# Exploring a minibinder interface on an archaeal acylphosphatase

The target is an acylphosphatase from Archaea, a small enzyme that hydrolyses acyl phosphates.

Target sequence: MQETMECLNARFFGKVQGIGFRGFAMQNALKLGLKGWVKNCEDGSVELEAFGKKEALEKLLKEVQEGFAARIEQVEKEFSKKQCAYSSFSIRF

Starting minibinder, 91 residues: MKKLFKDKKLTKKQRKLVKKMYKKFLKKLEKAGKDLFSEEQLDFIFMYFYENMKKAVELGILEFAAEGILYEVAALMELLANGEKPPKSYN

Computed backbone of the complex, before any changes:
């Protein structure tokens, strides 16, 4: 039975691809016990969806934005509550 | 990787970090069992690592990016070992 969980959807614009951004996000998400995915988008942005405790989601955002602050030009983010369909956190190539 | 090691714009500290990450990459590849990969897959894995490291150096973010790149490469190796097609770019 999946309960609704806090969900973060975020998209990072800038010079964010080809520099280990997704790996950094995955490393942090796994440490924080978050589930979901991160992928490169065709427009050059990186998008993620993460499920877990809101505090952990906020920490993921903080770590990613601080780590890549000089490369991120804009962030779109939304918190919501959804059922989680994921058992881990992965990179979608 | 020889080009990256010899880049005159690198500080001594950055050069050491590049070498350290390359050694970690090679250990990950050995652990994954490089016999599992075709020559074409190995070429892609090496170029993926190289291009990401090069870009991180050029952008001055190597210290933050290096471990993330290794995580991506490990994920790439797992994807390829499972028989999936490589991504279309090194991004």
């Amino acid at each position: 039975m999946q309960e609704t969980m806090e969900c973060l959807n975020a998209r990072f614009f800038g010079k964010v691809q080809g520099i280990g951004f997704r790996g950094f996000a995955m490393q942090n998400a796994l440490k924080l016990g978050l589930k979901g995915w991160v992928k490169n988008c065709e427009d050059g942005s990186v998008e993620l969806e993460a499920f877990g405790k809101k505090e952990a989601l906020e920490k993921l955002l903080k770590e990613v934005q601080e780590g890549f602050a000089a490369r991120i030009e804009q962030v779109e983010k939304e918190f919501s509550k959804k059922q989680c369909a994921y058992s881990s956190f992965s990179i979608r190539f | 990787m020889k080009k990256l090691f010899k880049d005159k714009k690198l500080t001594k500290k950055q050069r050491k970090l590049v070498k350290k990450m390359y050694k970690k990459f090679l250990k990950k590849l050995e652990k994954a069992g490089k016999d599992l990969f075709s020559e074409e897959q190995l070429d892609f894995i090496f170029m993926y690592f190289y291009e990401n490291m090069k870009k991180a150096v050029e952008l001055g973010i190597l210290e933050f990016a290096a471990e993330g790149i290794l995580y991506e490469v490990a994920a790439l190796m797992e994807l390829l070992a499972n028989g999936e097609k490589p991504p279309k770019s090194y991004n």

The site centres on a target loop, Gln17 to Gly20, and the helix that follows it, which carries Arg22. Target Gly67, Phe68 and Arg71 form one flank, and target Ile91 and Phe93 the other. The binder covers this surface mainly with helices 3 and 4.

All structures and binding effects described here are computed, and none has been measured. Each mutant is built from the best design so far, the incumbent, and compared with it. Target residues are always marked as such; all others belong to the binder.

## Helix 3 and the binder's tail

The first mutant takes Leu59 to Met and Asn91 to Ile, and it underperforms the starting design in silico. Met59, at the end of helix 3, adds packing on target Lys15 and Ile19. At the binder's C-terminus, however, Ile91 gives up the backbone hydrogen bonds to target Arg22 and Asn40, while Asn52 and Glu72 also lose hydrogen bonding. The extra packing may not repay these polar losses.

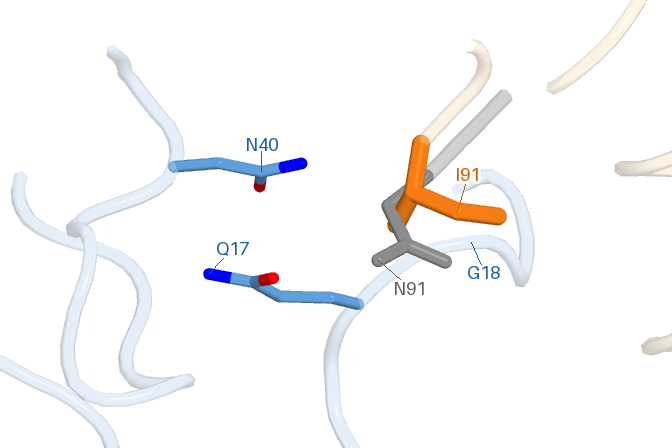
Asn91 to Ile, with the old side chain gray, the new one orange, and target Gln17, Gly18 and Asn40 blue. The close-ups each come from a single predicted structure, whose polar contacts are dashed; the discussion ignores those that don't recur across predictions.

Changing Asn52 to Ile and Leu59 to Phe leaves predicted binding about level. Ile52 trades a hydrogen bond to the backbone of target Ile19 for broader packing along that loop, and Phe59 reaches target Lys15 and Ile19. Meanwhile Ile69 leaves target Ile19 and Ile61 leaves target Arg71, so gains and losses may cancel. The starting design stays.

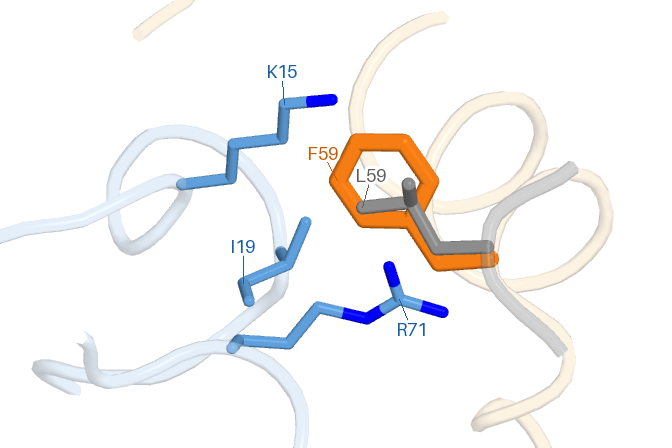
Leu59 to Phe beside target Lys15, Ile19 and Arg71.

Ala65 to Val with Asn91 to Ser makes no appreciable difference in silico, and neither is kept. Val65, in helix 4, reaches target Phe68, and Ser91 preserves the tail's backbone hydrogen bonds. Asn52 and Lys55 lose their hydrogen bonds to the target loop, possibly offsetting the added packing.

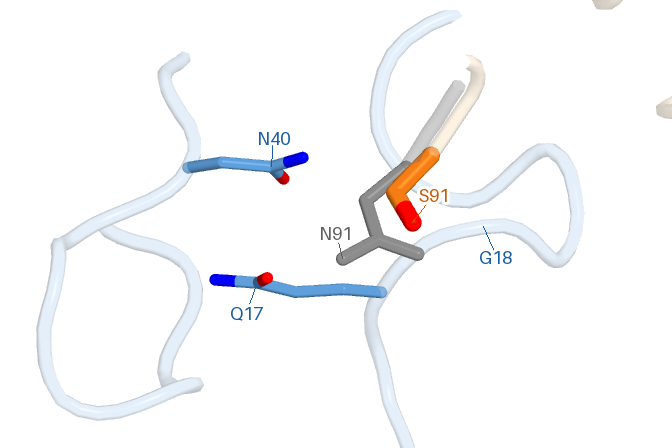
Asn91 to Ser near target Gln17, Gly18 and Asn40.

## Helix 4 and its neighbours

Substituting Gly68 to Phe and Ala75 to Gln is predicted to diminish binding. Where glycine hardly meets the target, the new ring lies against target Gly20, Gly23, Phe24 and Gln27, and Gln75 extends to target Met26 and Ile91. Asn52 loses its hydrogen bond. The larger side chains may crowd a helix that already sits close to the target.

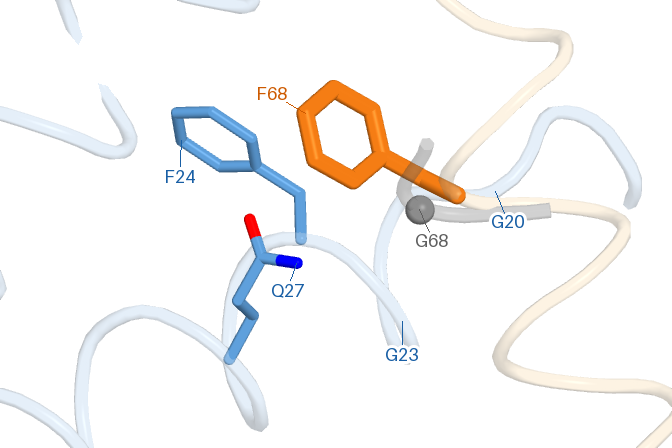
Gly68 to Phe with target Gly20, Gly23, Phe24 and Gln27.

Phe64 to Lys together with Ala65 to Trp brings a predicted gain. Alanine only grazes the target, whereas Trp65 rests against target Ile19, Phe68 and Arg71 and hydrogen bonds to the backbone of target Gly67. Position 64 shifts from target Gly67 to target Phe24. Filling this flank may help, as may replacing Phe64, but the effects cannot be separated. This mutant becomes the incumbent.

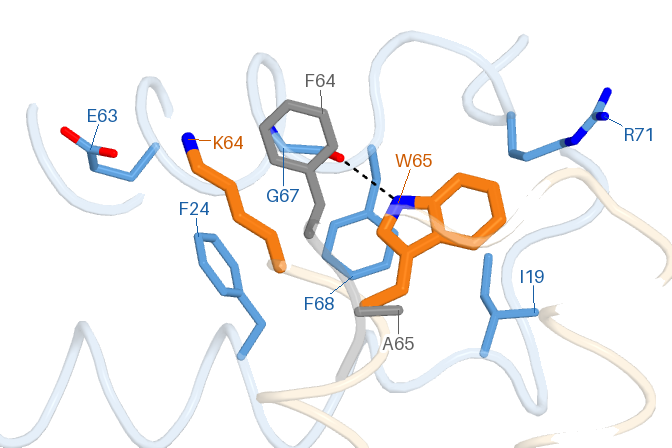
Ala65 to Trp and Phe64 to Lys among target Ile19, Phe24, Gly67, Phe68 and Arg71.

With Lys64 to Asp and Pro87 to Ala, the predicted loss is large. In the incumbent, Lys64 touches target Phe24, and Pro87, in the tail, touches target Phe93. The mutant cannot be placed reliably on the target, so its contacts are unknown. Shortening both side chains might weaken both flanks at once.

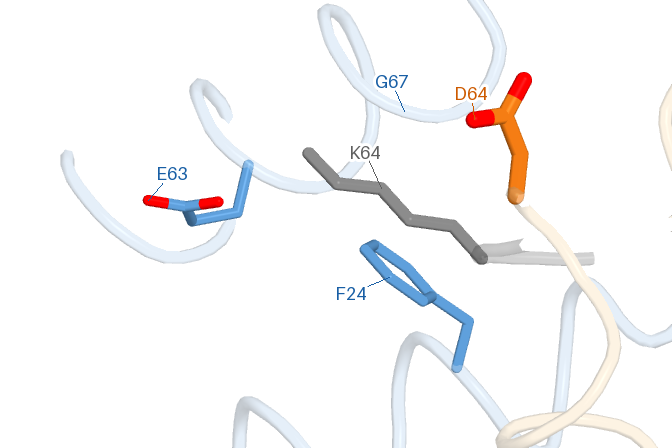
Lys64 to Asp near target Phe24, Glu63 and Gly67.

Taking Leu59 to Val and Ile69 to Val is predicted to impair binding. Val59 still touches target Arg71 but loses the backbone hydrogen bond to it, along with the contact to target Lys15. Val69 scarcely reaches target Ile19. Valine may simply be too short at one or both positions.

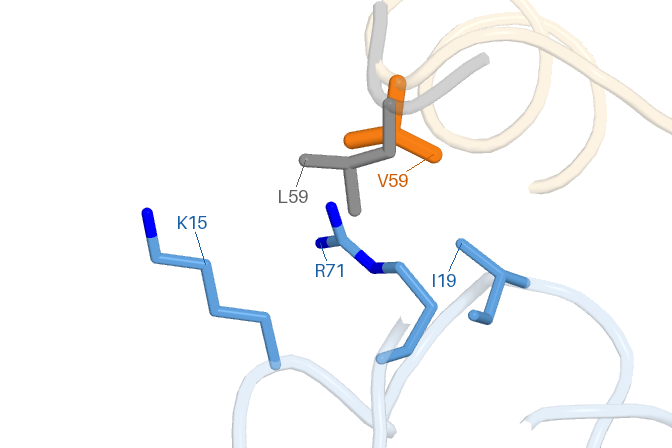
Leu59 to Val beside target Lys15, Ile19 and Arg71.

The mutant carrying Lys64 to Asn and Trp65 to Pro outperforms the incumbent in silico. Asn64 only brushes target Phe24, and Pro65 sits against target Gly67 and Phe68 without tryptophan's hydrogen bond. Lys55 and Ile61 regain target Ile19, and Ile61 also meets target Phe68. Removing the bulky ring may let these neighbours settle, and proline often suits the first turn of a helix. Both substitutions are carried forward.

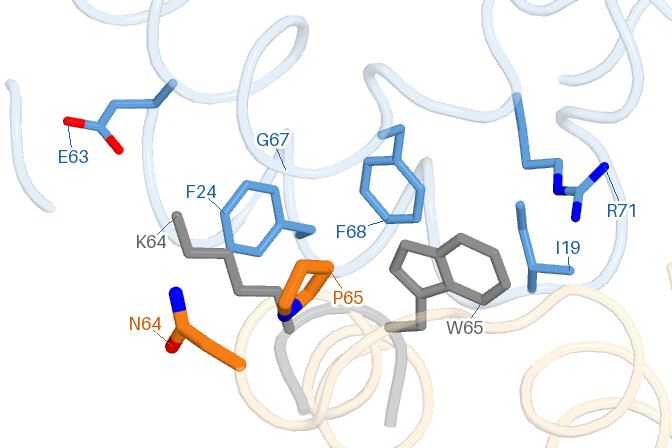
Trp65 to Pro and Lys64 to Asn among target Ile19, Phe24, Gly67, Phe68 and Arg71.

## Around target Ile19 and Phe93

Ala56 to Tyr, paired with Leu79 to Val, is predicted to diminish binding sharply. Both positions keep their partners, target Ile19 and Phe93 respectively, but Leu59 stops packing against target Arg71 and Ile61 moves off target Phe68. A ring in alanine's small space plausibly displaces the end of helix 3, though the shorter Val79 may contribute.

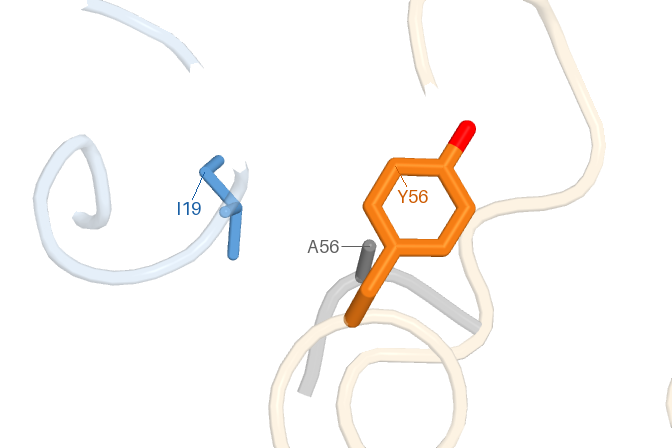
Ala56 to Tyr against target Ile19.

Combining Ala56 to Ile with Ala75 to Gly gives a large predicted loss. Ile56 still touches target Ile19, but Ile69 no longer does, again suggesting little spare room at position 56. Gly75 gives up most of alanine's contact with target Phe93, and its flexibility may also destabilise the middle of helix 4.

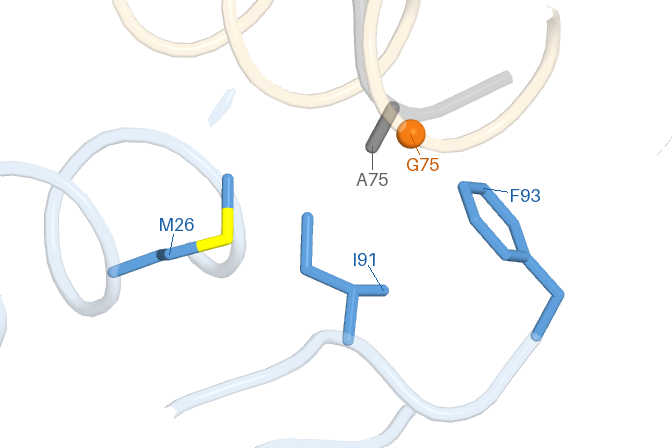
Ala75 to Gly with target Met26, Ile91 and Phe93.

A mutant with Lys55 to Leu and Ile61 to Leu underperforms in silico. Packing partners are unchanged: target Gly18 and Ile19 for position 55, and target Ile19 and Phe68 for position 61, in the loop between the helices. The lysine's hydrogen bond to the backbone of target Gln17 disappears, a plausible cause because leucine's side chain cannot replace it.

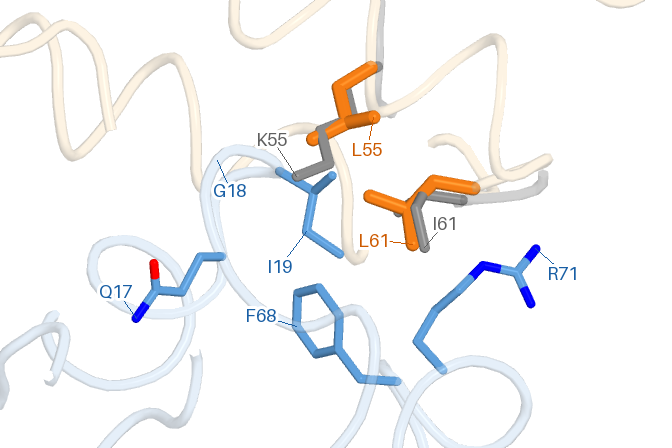
Lys55 to Leu and Ile61 to Leu with target Gln17, Gly18, Ile19 and Phe68.

## Target Arg22 and the surrounding surface

Changing Tyr48 to Phe and Tyr71 to Asp is predicted to impair binding severely. Phe48, in helix 3, stays on target Phe93 but lacks the hydroxyl that bonds to target Arg22. Asp71, in helix 4, keeps target Gly23 but loses target Gln27. A short carboxylate covers less of the target helix than a ring and is costly to strip of water, which may explain the loss.

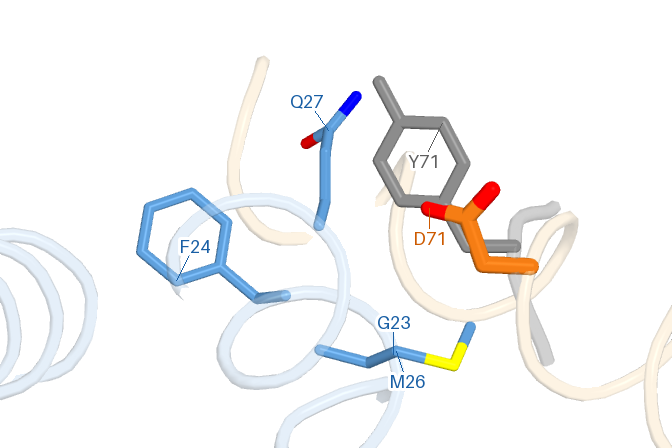
Tyr71 to Asp facing target Gly23, Phe24, Met26 and Gln27.

Ile69 to Leu plus Tyr71 to Arg underperforms by a wide margin in silico. Locally, contacts grow: Leu69 adds target Gly20, and the new arginine hydrogen bonds to target Gln27. Yet Asn52 loses target Gly18, and Lys55 and Ala56 lose target Ile19. The substitutions in helix 4 seem to loosen helix 3 from the target loop.

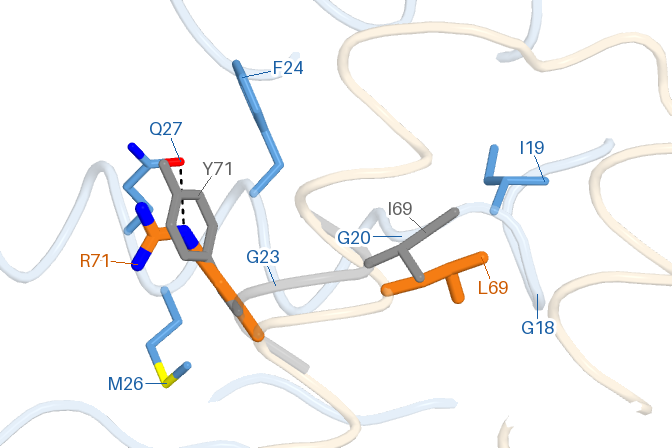
Tyr71 to Arg and Ile69 to Leu with target Ile19, Gly20, Gly23 and Gln27.

For Asn52 to Thr with Ile69 to Asn, the result is a large predicted loss. The original residues lie against target Gly18 and Ile19 respectively, and no dependable arrangement emerges for the mutant. A polar amide beside hydrophobic target Ile19 is a reasonable suspect, but there are no new contacts to confirm it.

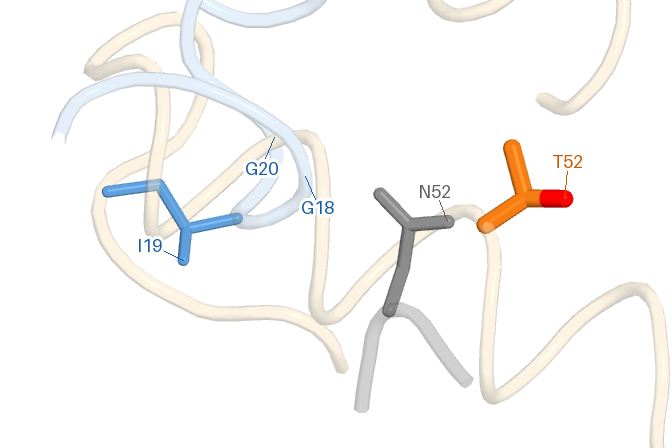
Asn52 to Thr, overlaid on the incumbent's pose, with target Gly18, Ile19 and Gly20.

Substituting Tyr48 to Thr and Leu76 to Asp is predicted to diminish binding greatly. Thr48 holds no lasting contact, giving up both target Arg22 and Phe93. Asp76 presses on target Phe93, which leucine only skims, and Ala75 slips off that ring. Replacing aromatic packing with a nearby charge probably suits this nonpolar patch poorly.

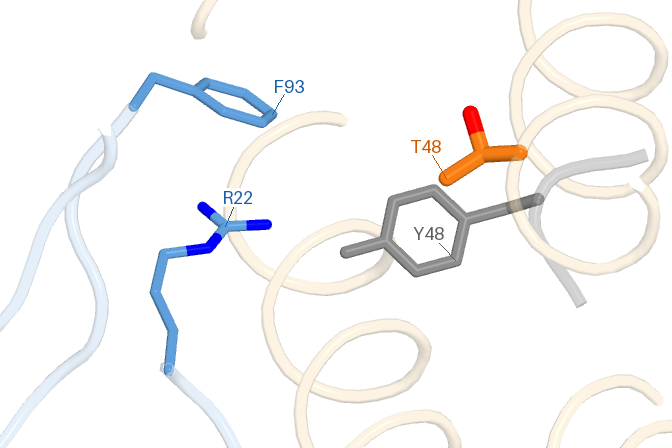
Tyr48 to Thr beside target Arg22 and Phe93.

Tyr48 to Phe with Pro65 to Gly roughly matches the incumbent in silico and is not adopted. Phe48 loses the hydrogen bond to target Arg22, and Gly65 makes only glancing contacts, while Ile61, Asn64 and Ala75 pick up target Arg71, Gly67 and Ile91 respectively. Neither the hydroxyl nor the proline appears essential. This points to Asp71 as the likelier problem in the earlier Phe48 mutant.

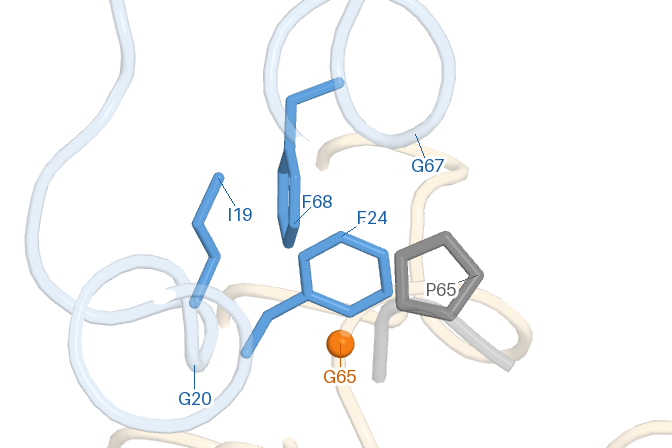
Pro65 to Gly near target Ile19, Gly20, Gly67 and Phe68.

The pairing of Ile61 to Met and Leu76 to Phe produces a steep predicted loss. Met61 keeps target Phe68 but exchanges target Ile19 for target Arg71, and Ala56 also loses target Ile19. Phe76 now rests on target Phe93. Uncovering target Ile19 may outweigh that new contact, or the added ring may itself disturb the fit.

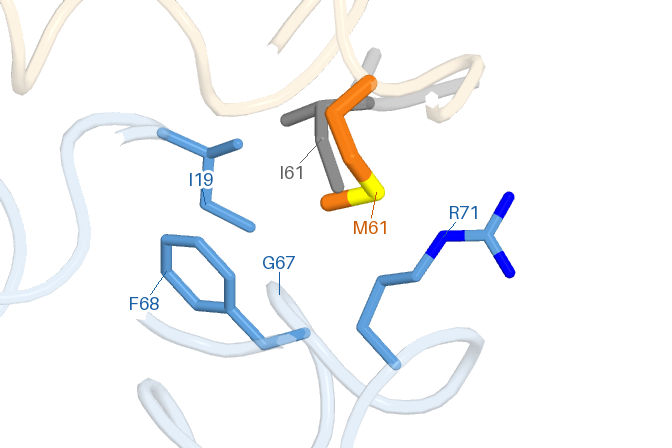
Ile61 to Met among target Ile19, Gly67, Phe68 and Arg71.

Taking Pro65 to Ile and Glu72 to Arg is predicted to impair binding heavily. In the incumbent, Glu72 forms a salt bridge with target Arg22 and hydrogen bonds to the backbone of target Arg22 and Gly23. The mutant yields no trustworthy pose. Charge reversal is the likely cause, since an arginine and the amides at the start of a helix make a natural anion site.

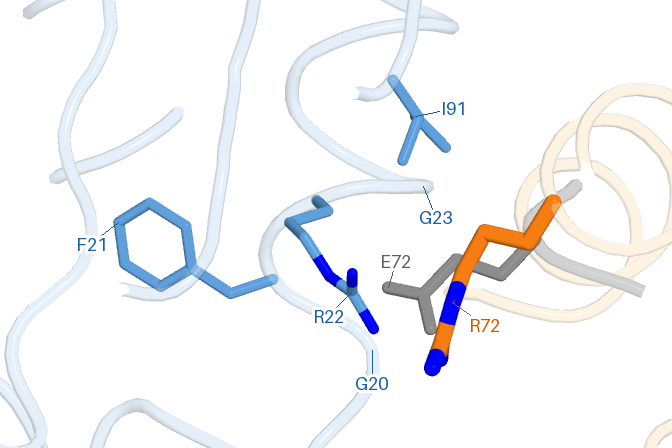
Glu72 to Arg with target Gly20, Phe21, Arg22, Gly23 and Ile91.

Leu59 to Lys alongside Tyr71 to Met gives a predicted loss. Lys59 keeps the backbone hydrogen bond to target Arg71 but swaps target Lys15 for target Ile19. Met71 retains tyrosine's partners and adds target Met26, while Lys55 loses its hydrogen bond to target Gln17. That missing bond, or a positive charge near target Lys15 and Arg71, could be responsible.

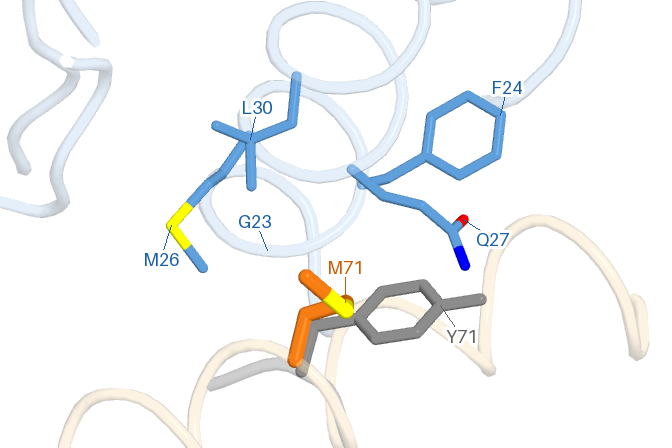
Tyr71 to Met facing target Gly23, Met26, Gln27 and Leu30.

## The interface as a whole

The best design is the mutant that introduces Asn64 and Pro65. It differs from the start only by Phe64 to Asn and Ala65 to Pro, yet far outperforms it in silico, and its interface is modelled with confidence.

Final sequence: MKKLFKDKKLTKKQRKLVKKMYKKFLKKLEKAGKDLFSEEQLDFIFMYFYENMKKAVELGILENPAEGILYEVAALMELLANGEKPPKSYN

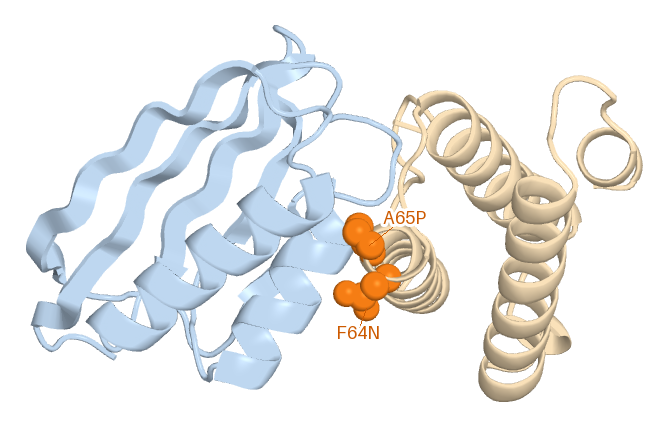
The final complex, with the target pale blue, the binder pale orange, and side chains that differ from the start as orange spheres.

Because substitutions come in pairs, the preferences of individual positions are inferences. At the centre, the predictions favor an acidic residue, Glu72, meeting target Arg22 and the backbone at the start of its helix. They also favor a hydrogen bond donor, Lys55, reaching the backbone of target Gln17.

Around target Ile19, the predictions favor closely fitted nonpolar side chains: a small Ala56 and isoleucines at 61 and 69, with Leu59 alongside on target Lys15 and Arg71. The target helix appears best covered by Tyr71, with Gly68 leaving it room. Target Phe93 seems to prefer an aromatic ring at position 48, hydroxyl optional, among nonpolar neighbours such as Ala75, Leu79 and Pro87.

Both predicted gains come from changing positions 64 and 65 together. Asparagine followed by proline is favored there, although glycine at 65 does about as well in a Phe48 mutant, so bulk seems unnecessary. The predictions argue against large residues at 56, aspartate at 71 or 76, a positive charge at 72, and adding local contacts at the expense of the fit around target Ile19.